# Nanobody designs against a DUF4365 domain-containing protein from Actinomycetes

Target sequence: MAADDYLLKSPDAGRMGKAAELLVAATCILQSRARINVSTSIIDDEGVDLVFHLREHAATLAVQVKARMSDGLVVKRQRFQANVRNSSFYPRRDLDMLFVYVDVTRGSIAQSWLVPSPDFEANTTVSAKGRRVFSASMSEGSHDKWSEYRLTEGELAPRVVQRLESGDL

Starting nanobody, numbered sequentially along the chain: QVQLQESGGGLVQAGGSLRLSCAASGSISSLSVWTWYRQAPGKQREWVATMYSSGLPVYASSVEGRFTLSRDNAKNTVYLQMNSLKPEDTAVYYCNLLSPKRSYWGQGTQVTVSS

The predicted pose of the binder on its target:
Amino acid sequence: MAADDYLLKSPDAGRMGKAAELLVAATCILQSRARINVSTSIIDDEGVDLVFHLREHAATLAVQVKARMSDGLVVKRQRFQANVRNSSFYPRRDLDMLFVYVDVTRGSIAQSWLVPSPDFEANTTVSAKGRRVFSASMSEGSHDKWSEYRLTEGELAPRVVQRLESGDL
Amino acid sequence: QVQLQESGGGLVQAGGSLRLSCAASGSISSLSVWTWYRQAPGKQREWVATMYSSGLPVYASSVEGRFTLSRDNAKNTVYLQMNSLKPEDTAVYYCNLLSPKRSYWGQGTQVTVSS
Repeated sequence: MAADDYLLKSPDAGRMGKAAELLVAATCILQSRARINVSTSIIDDEGVDLVFHLREHAATLAVQVKARMSDGLVVKRQRFQANVRNSSFYPRRDLDMLFVYVDVTRGSIAQSWLVPSPDFEANTTVSAKGRRVFSASMSEGSHDKWSEYRLTEGELAPRVVQRLESGDL
Repeated sequence: QVQLQESGGGLVQAGGSLRLSCAASGSISSLSVWTWYRQAPGKQREWVATMYSSGLPVYASSVEGRFTLSRDNAKNTVYLQMNSLKPEDTAVYYCNLLSPKRSYWGQGTQVTVSS
């Protein structure tokens, strides 16, 4: 249950979150054979963790990363669940929400969901505590409302390139 | 929607070659990305090679130099030429088409490399 993660504060939680961001950056660079460049925000007051672009391409794609680790207390239920604070959520065409499930034993992104922020807004509501909840099945056969955004291992970098080339950013 | 059909698998001796095909039925976006994956019995699915929409192929280090991707846009088909095959290349090979809105998967084709 994702609520157990909220009740169990880990002194390493911030470090594991940063590690997931670095893993996303490295994965995208390696899988694209360095077509993707990655930048980070020096001042992180808009919830943007990474910015992707292609060399000599004008478009950029900002992402907010939310990660869950394979050794976490709630991952055994085959569901990914994460909260996004509504007070720091400003949907726009060039911002995607990136949810990543990290296999900590292999050091790899086993699954992810890359969700345009307008679509995330349209498919979530704000709870009484001011949060939007992302909750998705990790099963490959799933047909939940997030299944069209689900990416298997190896699909993240190609999807980021598609987003940058689409002309919608 | 789009359906993918892999073909070209079979049994081959080590050092041999096979050419896999993946044909898409229906309309596909010009932004579509083709990927080959493989899965050996009891193992996790492994990325093999990706053809970006620009036509740029990229390969896993385990197959680079031995495998070659190509594409025929008129036939909506990608090919994986597999040379210098090794027993560790034995797997079911799956074709994936990543369109802007969704991912499509083929049913897989078996490749068996005997020593």

Nothing here comes from an experiment: the structures and all effects on binding are computational predictions.

## Design 1: L31I

The binder's L31, in CDR1, rests against target S166 and hydrogen-bonds through its backbone to target Q162. What happens with isoleucine here?

Result: The replacement is predicted to impair binding, and the starting design remains the parent. The variant cannot be placed reliably on the target, so any cost from isoleucine's branching near the backbone is conjecture.

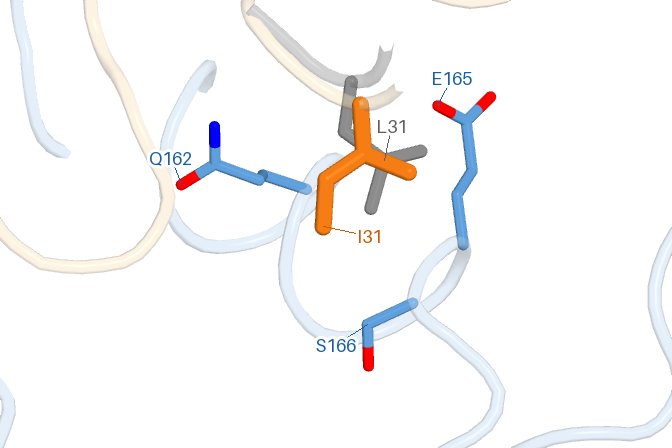
L31I beside target Q162, E165 and S166, with the old side chain gray, the new one orange and target residues blue. Dashes in these pictures mark polar contacts in a single prediction; the text follows the consensus of the predictions, so the two can differ.

## Design 2: L98M

In CDR3, L98 lies against the target's helical residues P158, R159 and Q162, with a backbone hydrogen bond to Q162. How does methionine compare?

Result: This design comes out behind in the prediction, with no dependable pose. Methionine is hydrophobic too, but its more flexible chain may settle less readily against the helix.

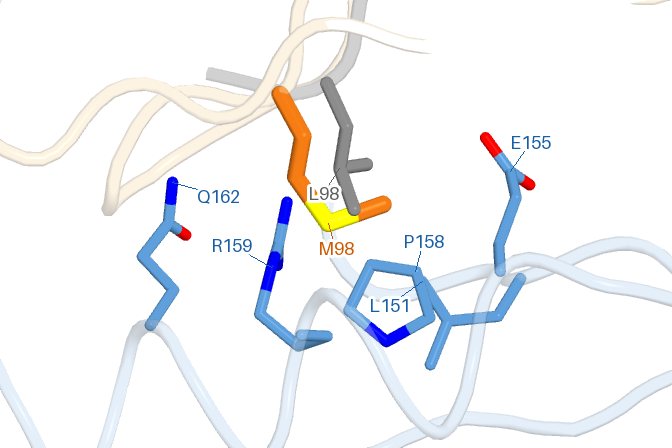
L98M with target L151, E155, P158, R159 and Q162.

## Design 3: L98H

What if the same leucine, touching target P158, R159 and Q162, becomes histidine?

Result: The variant is a far poorer predicted binder. Its position on the target is uncertain, but a rigid, polar ring plausibly suits the proline and neighbouring hydrocarbon surfaces less well than leucine.

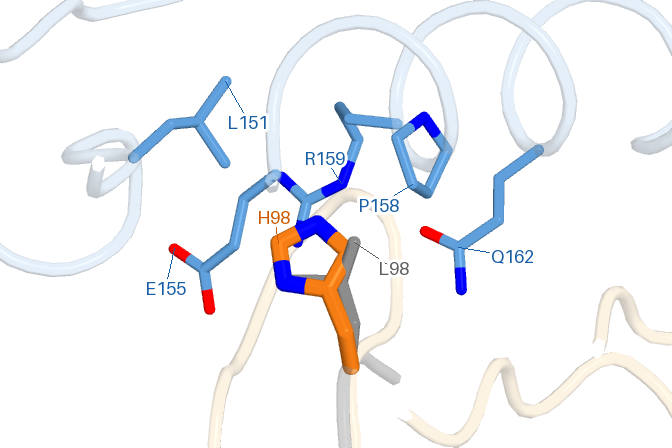
L98H laid onto the parent's pose, near target P158, R159 and Q162.

## Design 4: L31I and L98M

Both leucines bond to target Q162 through their backbones, with L31 also touching target S166 and L98 touching target P158 and R159. How do their replacements behave together?

Result: The modelled interface deteriorates sharply, and no trustworthy pose emerges. The separate penalties appear to accumulate.

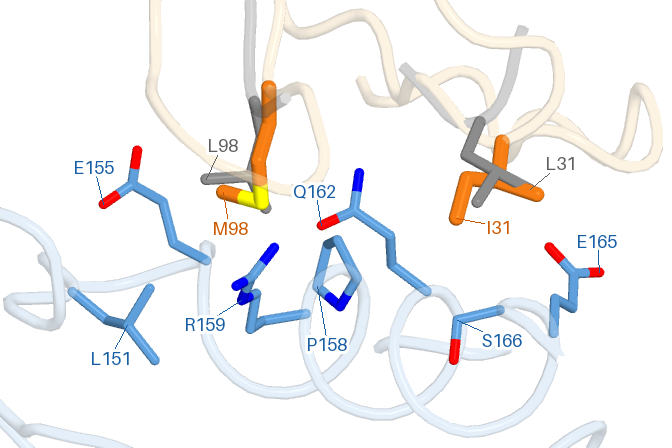
L31I and L98M around target P158, R159, Q162, E165 and S166.

## Design 5: L98M and S103K

L98 sits on target P158, R159 and Q162, while S103, also in CDR3, hydrogen-bonds to target E155. What do methionine and lysine do as a pair?

Result: They are predicted to improve binding, and this design becomes the parent. M98 keeps the packing on P158 and R159 and the backbone bond to Q162. K103 lies against E155, forms a salt bridge with it and hydrogen-bonds to the backbone of target R150, although binder N96 loses its bond to E155.

Since L98M alone falls behind, lysine appears to make the difference on this background, probably because its long, positive side chain reaches both an acid and the neighbouring loop.

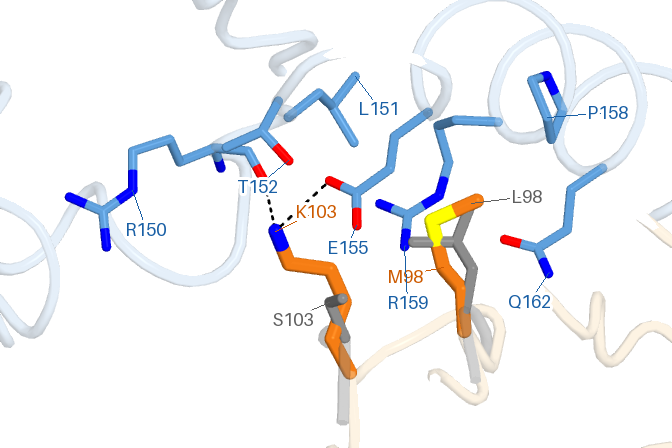
L98M and S103K with target R150, E155, P158, R159 and Q162.

## Design 6: L31Y and S99Y

In the new parent, L31 touches target E165 and S166 and keeps its backbone bond to target Q162. CDR3's S99 only grazes target R159 and Q162. What is the effect of tyrosine at both positions?

Result: The pair comes out far behind in the prediction. Y31 retains leucine's contacts and adds hydrogen bonds to the backbone of E165 and S166, while Y99 stays peripheral. Target P158 loses binder M98 and gains binder T50. These contacts do not explain so large a drop, and neither tyrosine can be singled out.

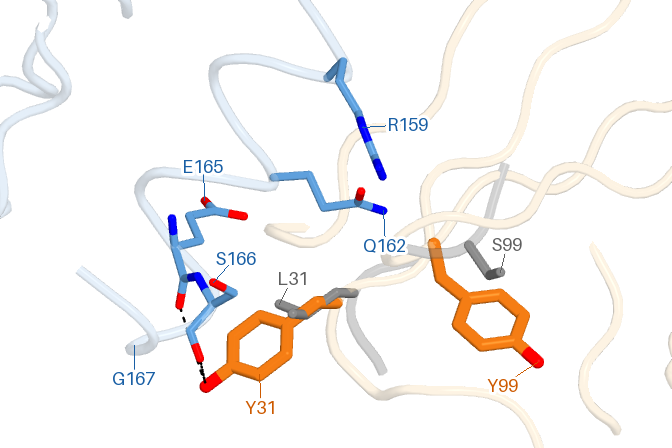
L31Y and S99Y near target R159, Q162, E165, S166 and G167.

## Design 7: S53Y

The binder's S53, in CDR2, hydrogen-bonds to target E165. How does tyrosine fare in its place?

Result: Predicted binding is much poorer, and the pose is unresolved. Tyrosine also has a hydroxyl, but carries it much farther from the backbone, probably too far to reproduce serine's bond.

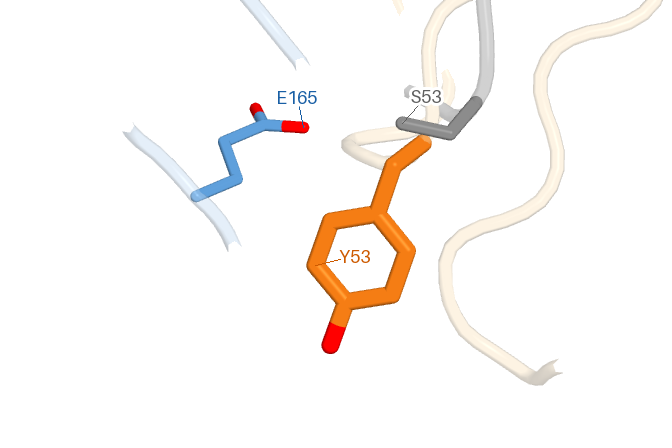
S53Y beside target E165.

## Design 8: M98K and P100Q

M98 contacts target P158 and R159 and bonds through its backbone to target Q162, against which CDR3's P100 also rests. What follows from lysine and glutamine here?

Result: The replacements are predicted to impair binding severely, leaving no reliable placement. Lysine would bring a positive charge near R159, and losing proline could loosen CDR3. Either might be responsible.

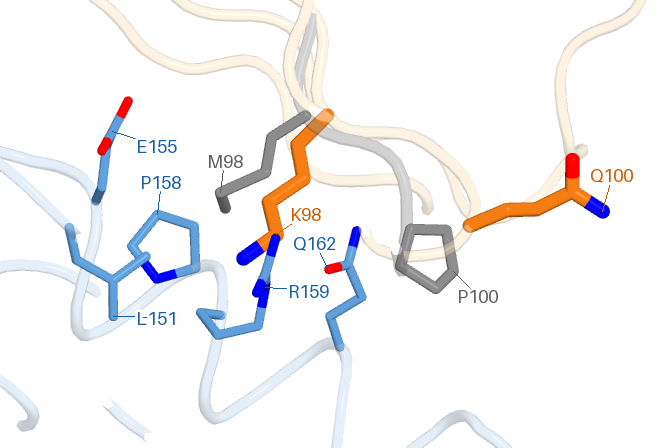
M98K and P100Q laid onto the parent's pose, near target P158, R159 and Q162.

## Design 9: L31I and Y52F

L31 meets target Q162, E165 and S166. In CDR2, Y52 lies against target S32, P158 and V161 and hydrogen-bonds to the backbone of target Q31. What happens when isoleucine is paired with removal of the tyrosine hydroxyl?

Result: The modelled interface improves, and both replacements pass into the new parent. I31 keeps leucine's contacts and adds packing on Q162. F52 gives up the hydrogen bond and nestles against target Q31, S32, A157, P158 and V161. Binder R45, T50 and L56 gain contact with target E140, P158 and S32, respectively, while binder M98 leaves P158.

This partly nonpolar patch may not need a hydroxyl. However, L31I has a predicted cost in the starting design and Y52F is not tried alone, so the credit stays with the pair.

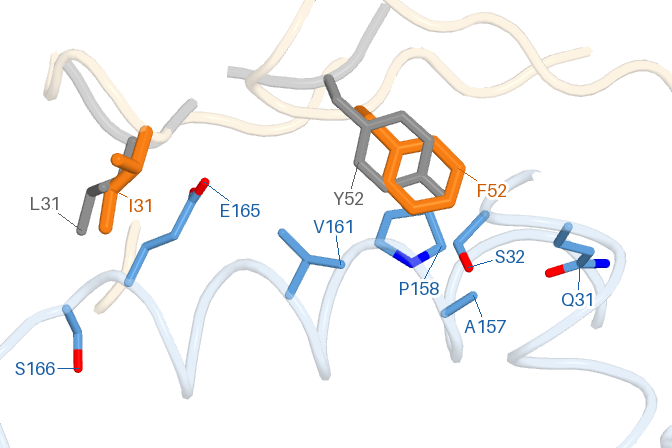
L31I and Y52F with target Q31, S32, A157, P158, V161, E165 and S166.

## Design 10: F52K and S53L

F52 covers target Q31, S32, A157, P158 and V161, and its neighbour S53 bonds to target E165. How do lysine and leucine compare?

Result: This is a much poorer predicted binder, with no credible pose. Leucine cannot make serine's side-chain hydrogen bond, and lysine would put a charge on a partly nonpolar surface. Their effects cannot be separated.

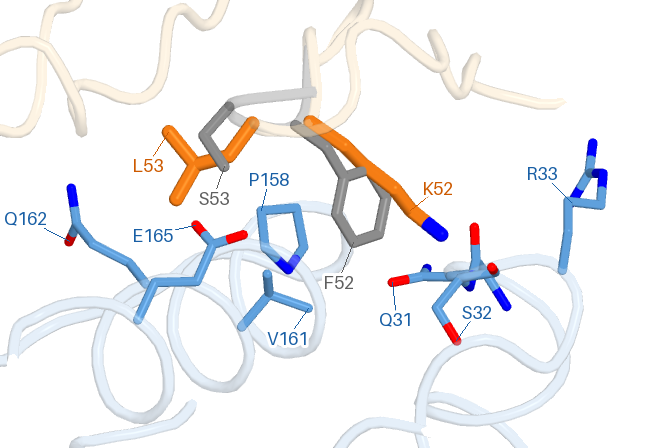
F52K and S53L laid onto the parent's pose, near target Q31, S32, P158, V161 and E165.

## Design 11: S32R and K101Y

The binder's S32, in CDR1, just brushes target Q162, and K101, in CDR3, has only marginal contact with target E148. What do arginine and tyrosine do at these positions?

Result: The design falls far behind in the prediction and cannot be positioned with confidence. The parent's sparse contacts offer no explanation, though crowding or altered loop shape is possible.

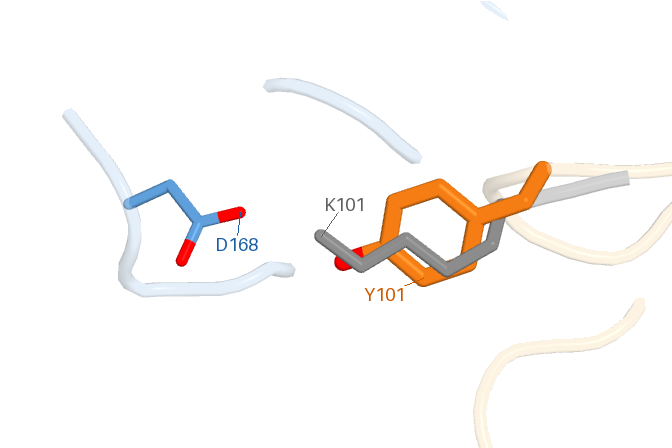
K101Y with target D168.

## Design 12: F52L

What happens if the F52 ring, lying on target Q31, S32, A157, P158 and V161, gives way to leucine?

Result: The modelled interface deteriorates greatly. Of those residues, L52 touches only P158. Binder L56 loses target S32, binder M98 trades target L151 for P158, and binder K103 loses its backbone bond to target E148. The disturbance reaches CDR3, suggesting that leucine changes how the nanobody sits.

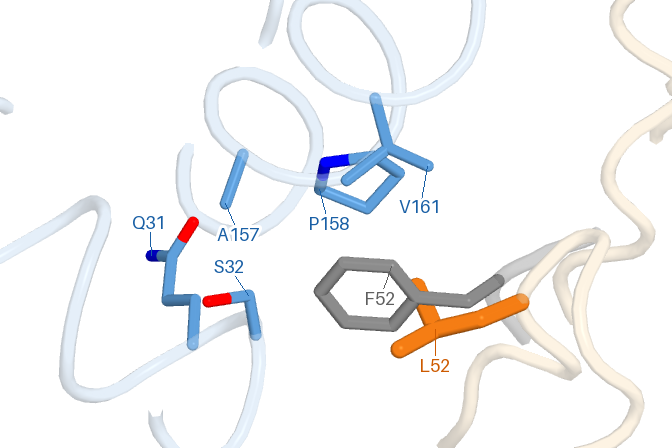
F52L with target Q31, S32, A157, P158 and V161.

## Design 13: F52I and K103D

F52 occupies the patch around target P158. In this parent, K103 hydrogen-bonds to the backbone of target R150 and, through its own backbone, to target E148. How do isoleucine and aspartate fare?

Result: A large loss of binding is predicted, and the pose is indeterminate. Aspartate may be repelled by target E148 and E155, but isoleucine could share leucine's difficulty at position 52, so the cause remains open.

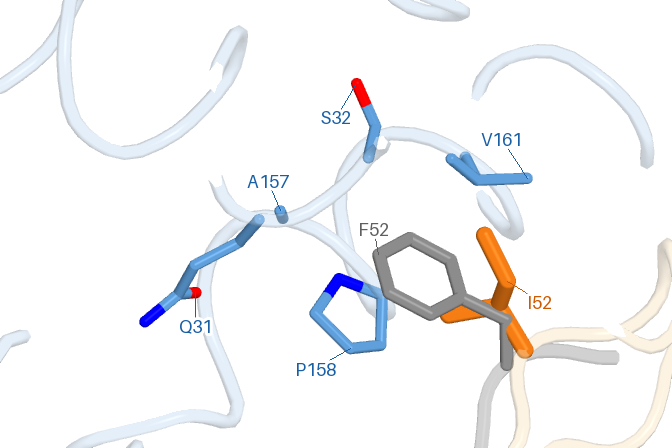
F52I with target Q31, S32, A157, P158 and V161.

## Design 14: F52S

What if F52, still against target Q31, S32, A157, P158 and V161, becomes serine?

Result: Serine comes out ahead in the prediction, and this design becomes the parent. Like leucine, S52 touches only P158, so its own contacts do not account for the gain. Unlike leucine, it leaves the other contacts intact. One inference is that a flat ring or a small side chain fits here, whereas a bulky branched one interferes.

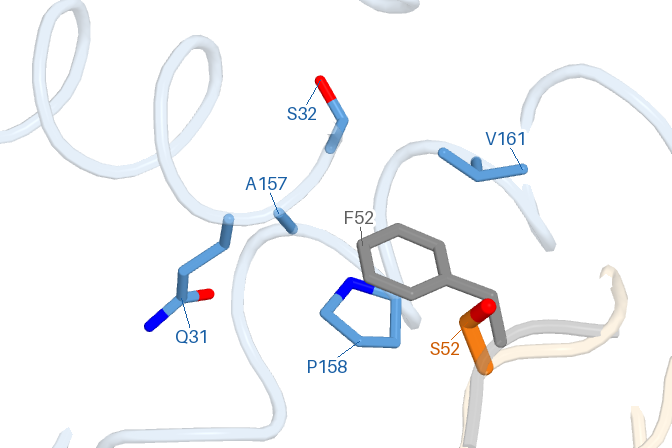
F52S with target Q31, S32, A157, P158 and V161.

## Design 15: S99W and R102A

In CDR3, S99 skims target R159 and Q162, and R102 hardly reaches target E148. What comes of enlarging the first and trimming the second?

Result: The pair is predicted to impair binding, so the parent stands. W99 merely grazes Q162, and A102 has no lasting target contact. Tryptophan's bulk finds little to cover, and losing arginine may weaken attraction to the acidic surface, but neither effect is isolated.

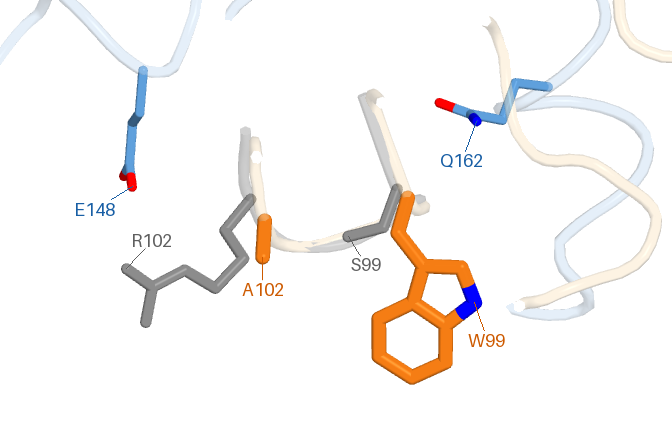
S99W and R102A with target E148 and Q162.

## Design 16: V58T

CDR2's V58 rests on target Q31 and G154. How does threonine, similar in shape but polar, compare?

Result: Predicted binding is essentially unchanged, and valine is kept. T58 only brushes G154, and binder T50 loses contact with target E155. This suggests that the packing here has some leeway.

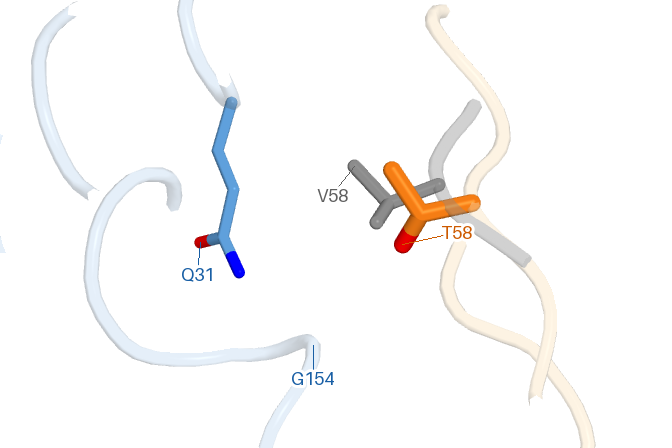
V58T with target Q31 and G154.

## Design 17: S99N

S99 makes only glancing contact with target R159 and Q162. What does asparagine do here?

Result: The design comes out about level in the prediction and is not carried forward. N99 is just as peripheral, though binder V33 gains contact with Q162. A modest polar replacement seems tolerated at this edge.

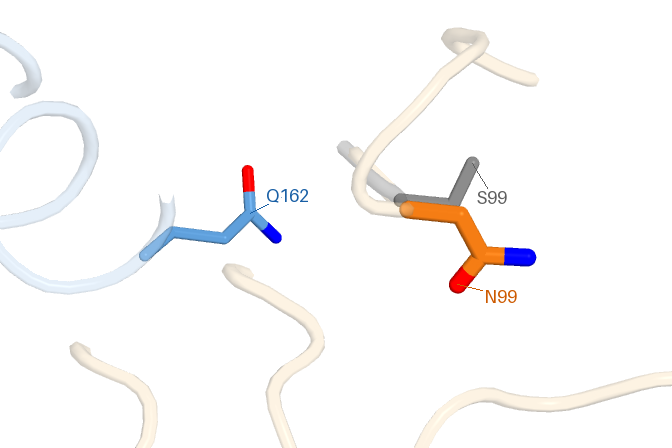
S99N beside target Q162.

## What the target wants from a binder

The best design is design 14, a far better predicted binder than the start, with a confidently modelled interface. It carries L31I, Y52S, L98M and S103K.

Final sequence: QVQLQESGGGLVQAGGSLRLSCAASGSISSISVWTWYRQAPGKQREWVATMSSSGLPVYASSVEGRFTLSRDNAKNTVYLQMNSLKPEDTAVYYCNLMSPKRKYWGQGTQVTVSS

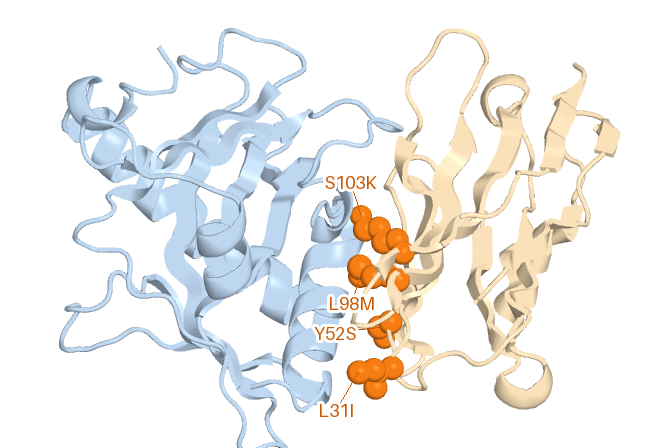
The final complex, with the target pale blue, the binder pale orange and side chains that differ from the start as orange spheres.

The predictions favor a binder that follows the target helix from E153 to S166. Aliphatic side chains suit binder positions 31 and 98: I31 covers target Q162, E165 and S166, M98 covers target L151 and R159, and both bond to Q162 through their backbones. Each is predicted to be costly alone in the starting design and is retained only in combination. Binder P100 adds packing on Q162 and a backbone bond to R159.

In CDR2, the predictions favor small side chains at 52 and 53, with S52 against target P158 and S53 bonding to target E165, although phenylalanine also serves at 52. In CDR3, they favor a long, positive side chain at 103, where lysine finally bonds to the backbone of target S147 and R150 and lies against E148. Unchanged residues complete the surface: binder T35 hydrogen-bonds to target E155, and framework Y37 and W47 rest on target T152. Threonine at 58 and asparagine at 99 are tolerated without predicted gain.

The clearest replacements to avoid, on these predictions, are leucine at 52, tyrosine at 53 and histidine at 98. Charges at 52 or 98, an acid at 103, loss of proline at 100 and large side chains at 31, 32 or 99 are also suspect, though tried only in pairs. Extra contacts alone are an unreliable guide to predicted binding here.